# Mutating an antibody Fv against a cubilin CUB domain

Target, a CUB domain of rat cubilin: CGGILSGTQGTFAYHSPNDTYIHNVNCFWIVRTDEEKVLHVTFTFFDLESASNCPREYLQIHDGDSSADFPLGRYCGSRPPQGIHSSANALYFHLYSEYIRSGRGFTARWEAK

Starting Fv, numbered sequentially along each chain: VH: EVTLKESGPALVKPTQTLTLTCTFSGFSLSTSGRGAGWIRQPPGKALEWLANIFWNDRKKYNPSLKNRLTISKDTSKNQVVLTMTNMDPVDTATYYCARAVQFLFDVWGQGTMVTVSS VL: DIQMTQSPSSLSASVGDRVTITCLASEDIYDQLAWYQQKPGKAPKLLIYATWMLQSGVPSRFSGSGSGTDYTLTISSLQPEDFATYYCQQYLPYTPTFGGGTKVEIK

All structures and binding outcomes here are computed predictions, untested by experiment.

## Light-chain Q55→F

How does light-chain Q55→F affect the thermodynamic favourability of binding?

Prediction: It goes up, and this variant becomes the parent sequence. In CDR-L2, Q55 has no consistent target partner, whereas F55 grazes target F70. Elsewhere, heavy-chain Q102 gains packing and a side-chain hydrogen bond with target H85, and light-chain Y49 gains a hydrogen bond to the backbone of target P71. Since the new ring's own contact is light, it may help by settling the surrounding interface.

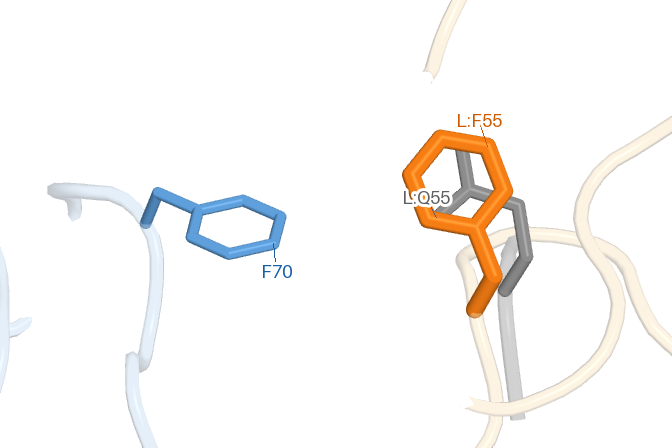
Light-chain Q55→F beside target F70, with the old side chain in gray, the new one in orange and the target in blue. Dashes in these pictures mark polar contacts in a single prediction; only those that persist from model to model count as bonds in the text.

## Light-chain F55→L

Could you say whether light-chain F55→L is a favourable change for binding?

Prediction: It is neutral, so the parent sequence keeps F55. Leucine gives up the faint contact with target F70 at no clear cost. This suggests that hydrophobic character matters more here than the ring itself.

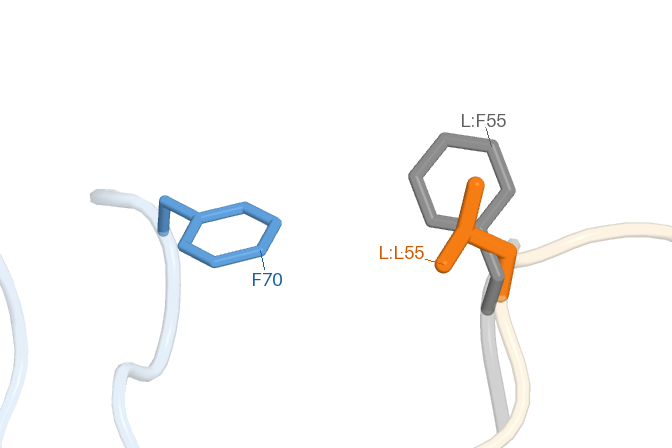
Light-chain F55→L beside target F70.

## Light-chain W52→N

Does light-chain W52→N make this Fv a better binder?

Prediction: No, it is about the same, and W52 stays. This CDR-L2 tryptophan rests against target N53 and R74, while asparagine finds no lasting contact. Heavy-chain W55 meanwhile gains packing on target S87. Either the lost contacts contribute little or that gain offsets them.

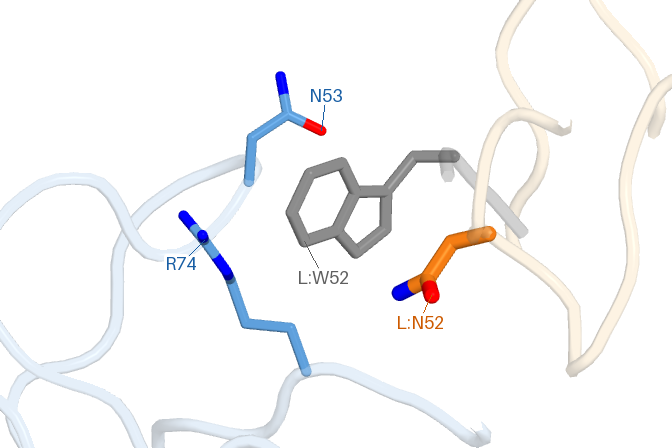
Light-chain W52→N with target N53 and R74.

## Heavy-chain R34→L

Is heavy-chain R34→L favourable or unfavourable for binding?

Prediction: Strongly unfavourable, so R34 is kept. The CDR-H1 arginine only brushes target D63, yet with leucine the complex cannot be modelled reliably. So faint a contact does not explain so large a loss. Arginine may supply a useful positive charge near the aspartate or support the shape of the binding loops.

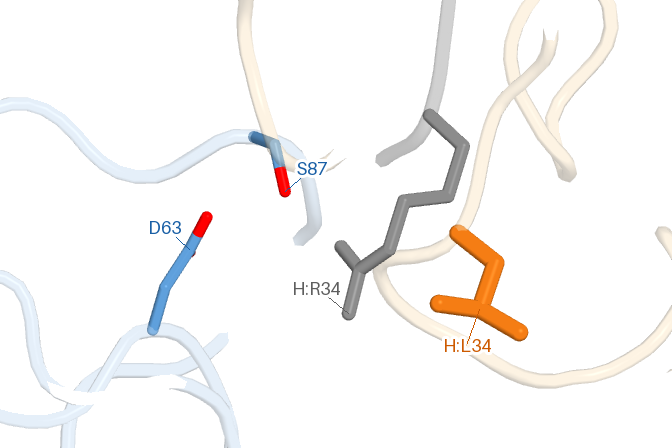
Heavy-chain R34→L with target D63 and S87.

## Heavy-chain G33→P

Does the heavy-chain G33→P variant retain, exceed or fall short of the binding of the parent sequence?

Prediction: It exceeds it, and P33 is carried forward. In CDR-H1, the glycine backbone forms a hydrogen bond to target S87. Proline trades this for glancing contact with target S87 and A88, which hardly accounts for a gain. One possibility is that replacing flexible glycine steadies the loop in a shape suited to binding.

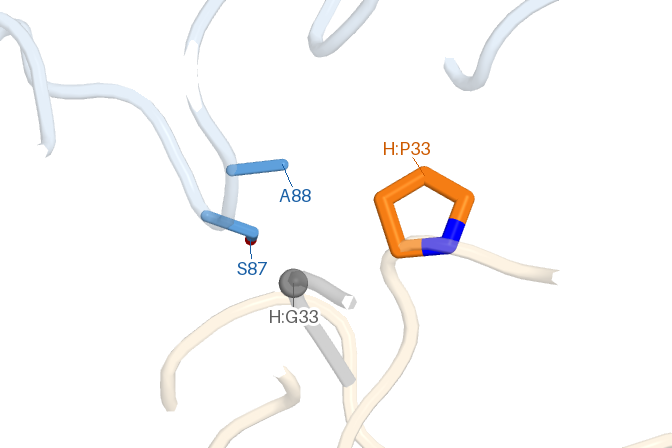
Heavy-chain G33→P with target S87 and A88.

## Heavy-chain N56→R

Does heavy-chain N56→R weaken the interaction with the target?

Prediction: No, the interaction tightens, and R56 joins the parent sequence. The CDR-H2 asparagine only skims target E36 and V38. Arginine lies against target E36 and hydrogen-bonds to the backbone of target E35, although light-chain M53 loses its packing on target R74. A long, positive side chain plausibly suits this acidic target loop.

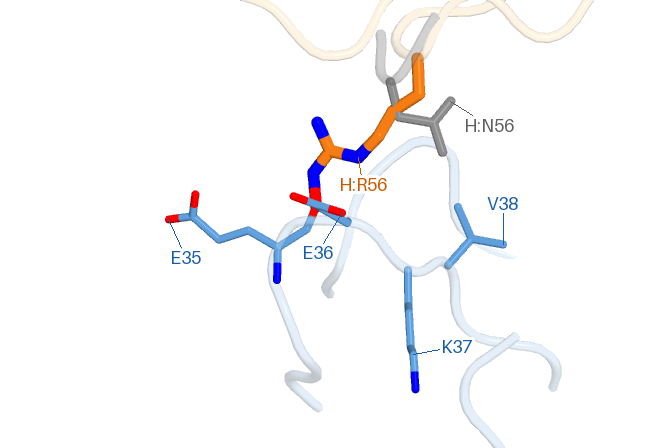
Heavy-chain N56→R with target E35, E36, K37 and V38.

## Light-chain Y49→W

What happens to the thermodynamic favourability of binding with light-chain Y49→W?

Prediction: It goes down sharply, so Y49 remains. At this framework position, both residues press against target F70 and P71 and hydrogen-bond to the P71 backbone, leaving the loss unexplained by contacts. The larger indole may crowd its neighbours or make the same interactions with poorer geometry.

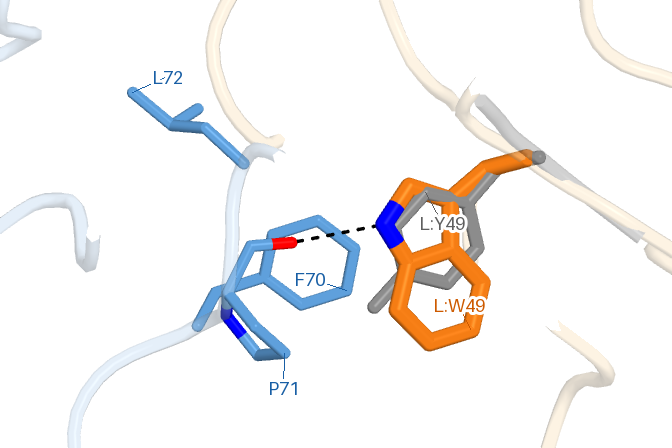
Light-chain Y49→W with target F70, P71 and L72.

## Heavy-chain Q102→S

Would you call heavy-chain Q102→S a favourable change for binding?

Prediction: No, it is highly unfavourable, and Q102 stays. From CDR-H3, glutamine lies against target H85 and hydrogen-bonds to both its backbone and its side chain. Serine keeps the side-chain bond but loses the backbone bond and the packing. It is probably too short to reproduce glutamine's fit.

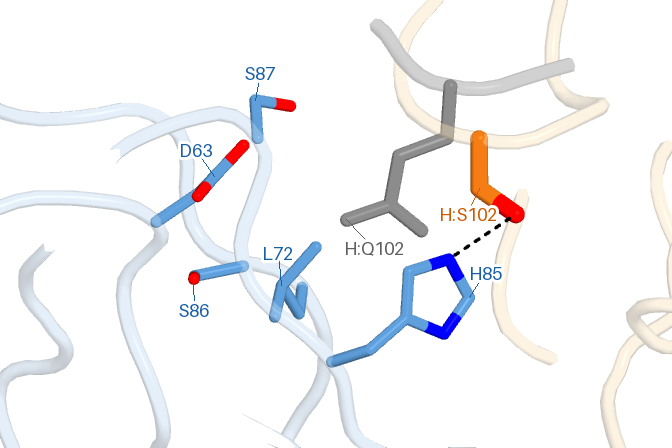
Heavy-chain Q102→S with target D63, L72, H85, S86 and S87.

## Heavy-chain W55→Y

Is the Fv a better binder with heavy-chain W55→Y?

Prediction: No, it is much the same, and the parent sequence keeps W55. Either ring at this CDR-H2 position sits against target A88, and in the variant light-chain M53 regains packing on target R74. Tyrosine appears to offer enough surface to cover the small alanine.

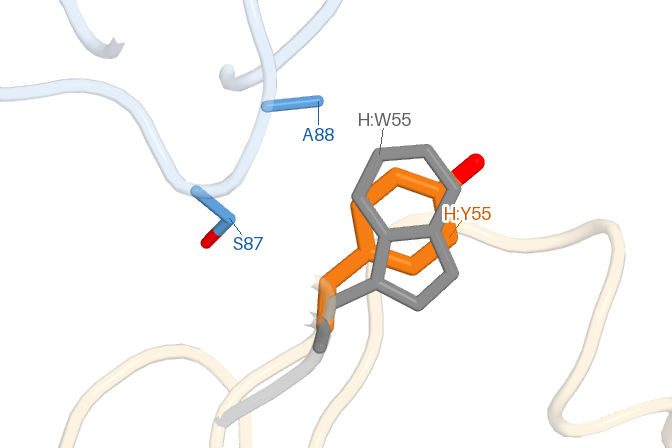
Heavy-chain W55→Y with target S87 and A88.

## Light-chain Y30→Q

Is light-chain Y30→Q favourable or unfavourable for binding?

Prediction: Neither; it looks neutral, so Y30 is kept. Both side chains meet target Q82 from CDR-L1, suggesting that a ring is optional here. The salt bridge to target R79 passes from light-chain D28 to light-chain D31. Heavy-chain W55 also gains packing on target S87 and a hydrogen bond to its backbone, with no evident net benefit.

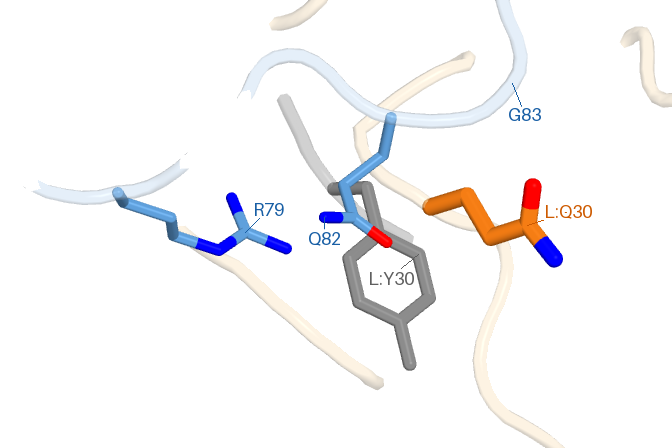
Light-chain Y30→Q with target R79, Q82 and G83.

## Heavy-chain P33→T

Does the heavy-chain P33→T variant retain, exceed or fall short of the binding of the parent sequence?

Prediction: It exceeds it, and T33 replaces P33. In the current parent sequence proline rests against target A88, and threonine does likewise. The difference appears at heavy-chain W55, which gains packing on target E35, E36 and V38. Threonine, like proline, is more constrained than glycine, and it may also let the tryptophan sit more snugly.

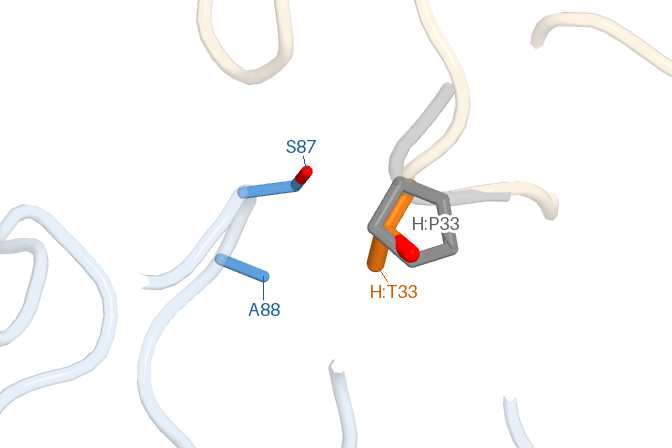
Heavy-chain P33→T with target S87 and A88.

## Heavy-chain Q102→Y

Does heavy-chain Q102→Y weaken the interaction with the target?

Prediction: Yes, it does, so Q102 remains. Tyrosine loses glutamine's hydrogen bonds and packing with target H85 and only grazes target S86 and S87. A new hydrogen bond from light-chain Q32 to the backbone of target G83 does not make up the difference. With both a smaller and a larger residue faring worse, the site seems to favour glutamine's particular reach and amide group.

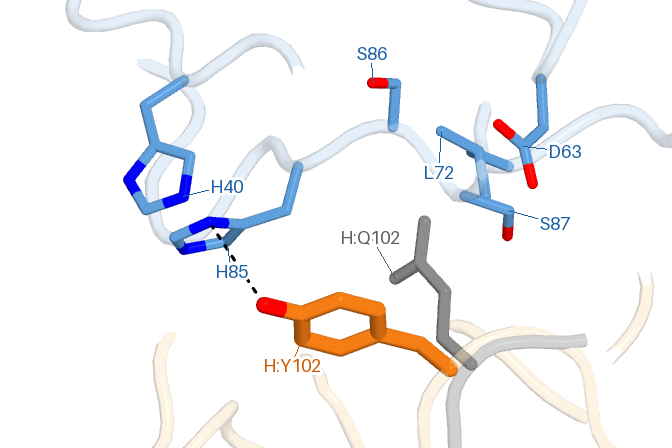
Heavy-chain Q102→Y with target H40, D63, L72, H85, S86 and S87.

## Light-chain L92→Y

How is the thermodynamic favourability of binding affected by light-chain L92→Y?

Prediction: It goes up, and Y92 enters the parent sequence. The CDR-L3 leucine makes no persistent target contact, while tyrosine reaches target Q82 and lies against it. Heavy-chain R58 gains a hydrogen bond to the backbone of target K113, and light-chain P93 loses its packing on target H85. The ring probably offers the target glutamine a useful flat surface, though the shifts elsewhere may contribute.

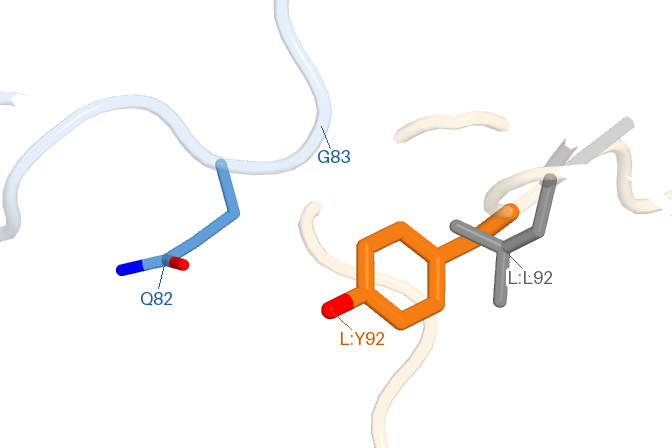
Light-chain L92→Y with target Q82 and G83.

## Light-chain M53→E

Could you say whether light-chain M53→E is a favourable change for binding?

Prediction: No, it is unfavourable, and M53 stays. In the parent sequence this CDR-L2 methionine covers target G73. Glutamate gives that up and makes only marginal contact with target R74, forming no salt bridge. The likely cost is trading nonpolar packing for a charge that lacks a firm partner.

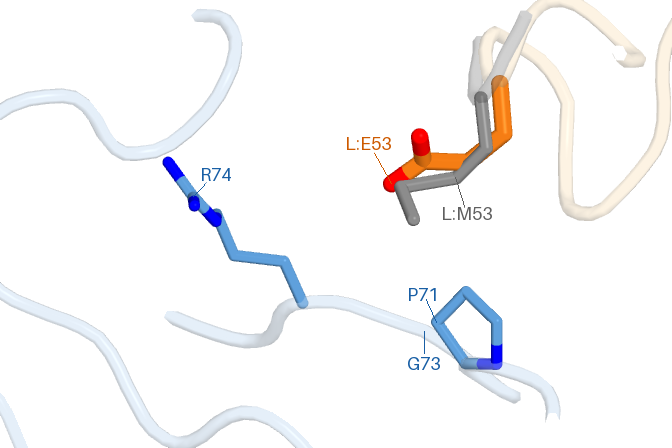
Light-chain M53→E with target P71, G73 and R74.

## Heavy-chain V101→S

Does heavy-chain V101→S make this Fv a better binder?

Prediction: No, a far worse one, so V101 is kept. Both residues contact target F70 from CDR-H3, so the contact pattern does not explain the drop. Valine's branched hydrocarbon probably suits the aromatic ring, whereas serine offers less surface and may bury an unsatisfied hydroxyl.

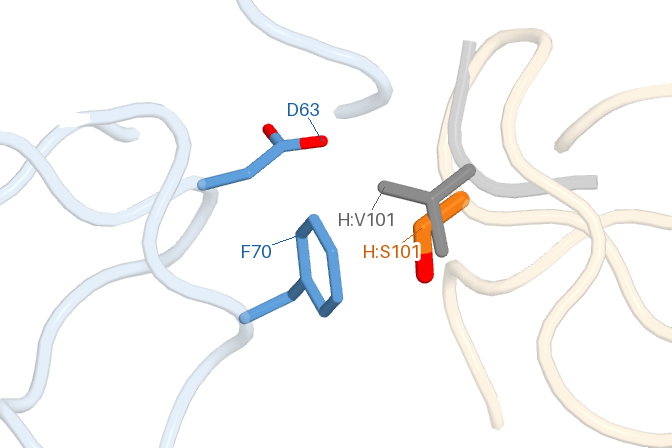
Heavy-chain V101→S with target D63 and F70.

## The resulting design

The best design overall carries heavy-chain G33→T and N56→R with light-chain Q55→F and L92→Y. It is predicted to bind far better than the starting Fv, and its interface is modelled with confidence.

Its sequence: VH: EVTLKESGPALVKPTQTLTLTCTFSGFSLSTSTRGAGWIRQPPGKALEWLANIFWRDRKKYNPSLKNRLTISKDTSKNQVVLTMTNMDPVDTATYYCARAVQFLFDVWGQGTMVTVSS VL: DIQMTQSPSSLSASVGDRVTITCLASEDIYDQLAWYQQKPGKAPKLLIYATWMLFSGVPSRFSGSGSGTDYTLTISSLQPEDFATYYCQQYYPYTPTFGGGTKVEIK

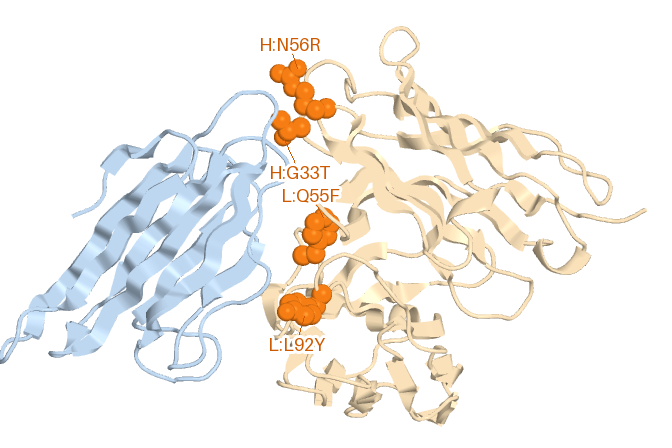
The whole final complex, with the target in pale blue, the Fv in pale orange and the side chains that differ from the start as orange spheres.

## What this target wants from a binder

Around target F70, P71 and G73, the predictions favour closely fitted, largely nonpolar side chains: heavy-chain V101 and light-chain Y49 and M53, supported by phenylalanine or leucine at light-chain position 55. Heavy-chain L104 also covers target F70, though no variant tests it.

At target H85 they favour heavy-chain Q102, which in the final model also hydrogen-bonds to target D63. Near acidic target residues they favour arginine, with heavy-chain R34 close to target D63 and heavy-chain R56 ending up in a salt bridge with target E35. Beside target A88, heavy-chain position 33 does best with threonine, and heavy-chain position 55 accepts tryptophan or tyrosine, at least alongside heavy-chain P33. Tyrosine is preferred at light-chain position 92, against target Q82, while light-chain positions 30 and 52 tolerate the polar replacements tried.

The largest predicted losses warn against leucine at heavy-chain position 34, serine at heavy-chain position 101 or 102, and tryptophan at light-chain position 49. Tyrosine at heavy-chain position 102 and glutamate at light-chain position 53 are also disfavoured. Around target F70 especially, a mutation can keep the same partners and still lose much predicted affinity, so side-chain size and polarity deserve as much attention as the contacts themselves.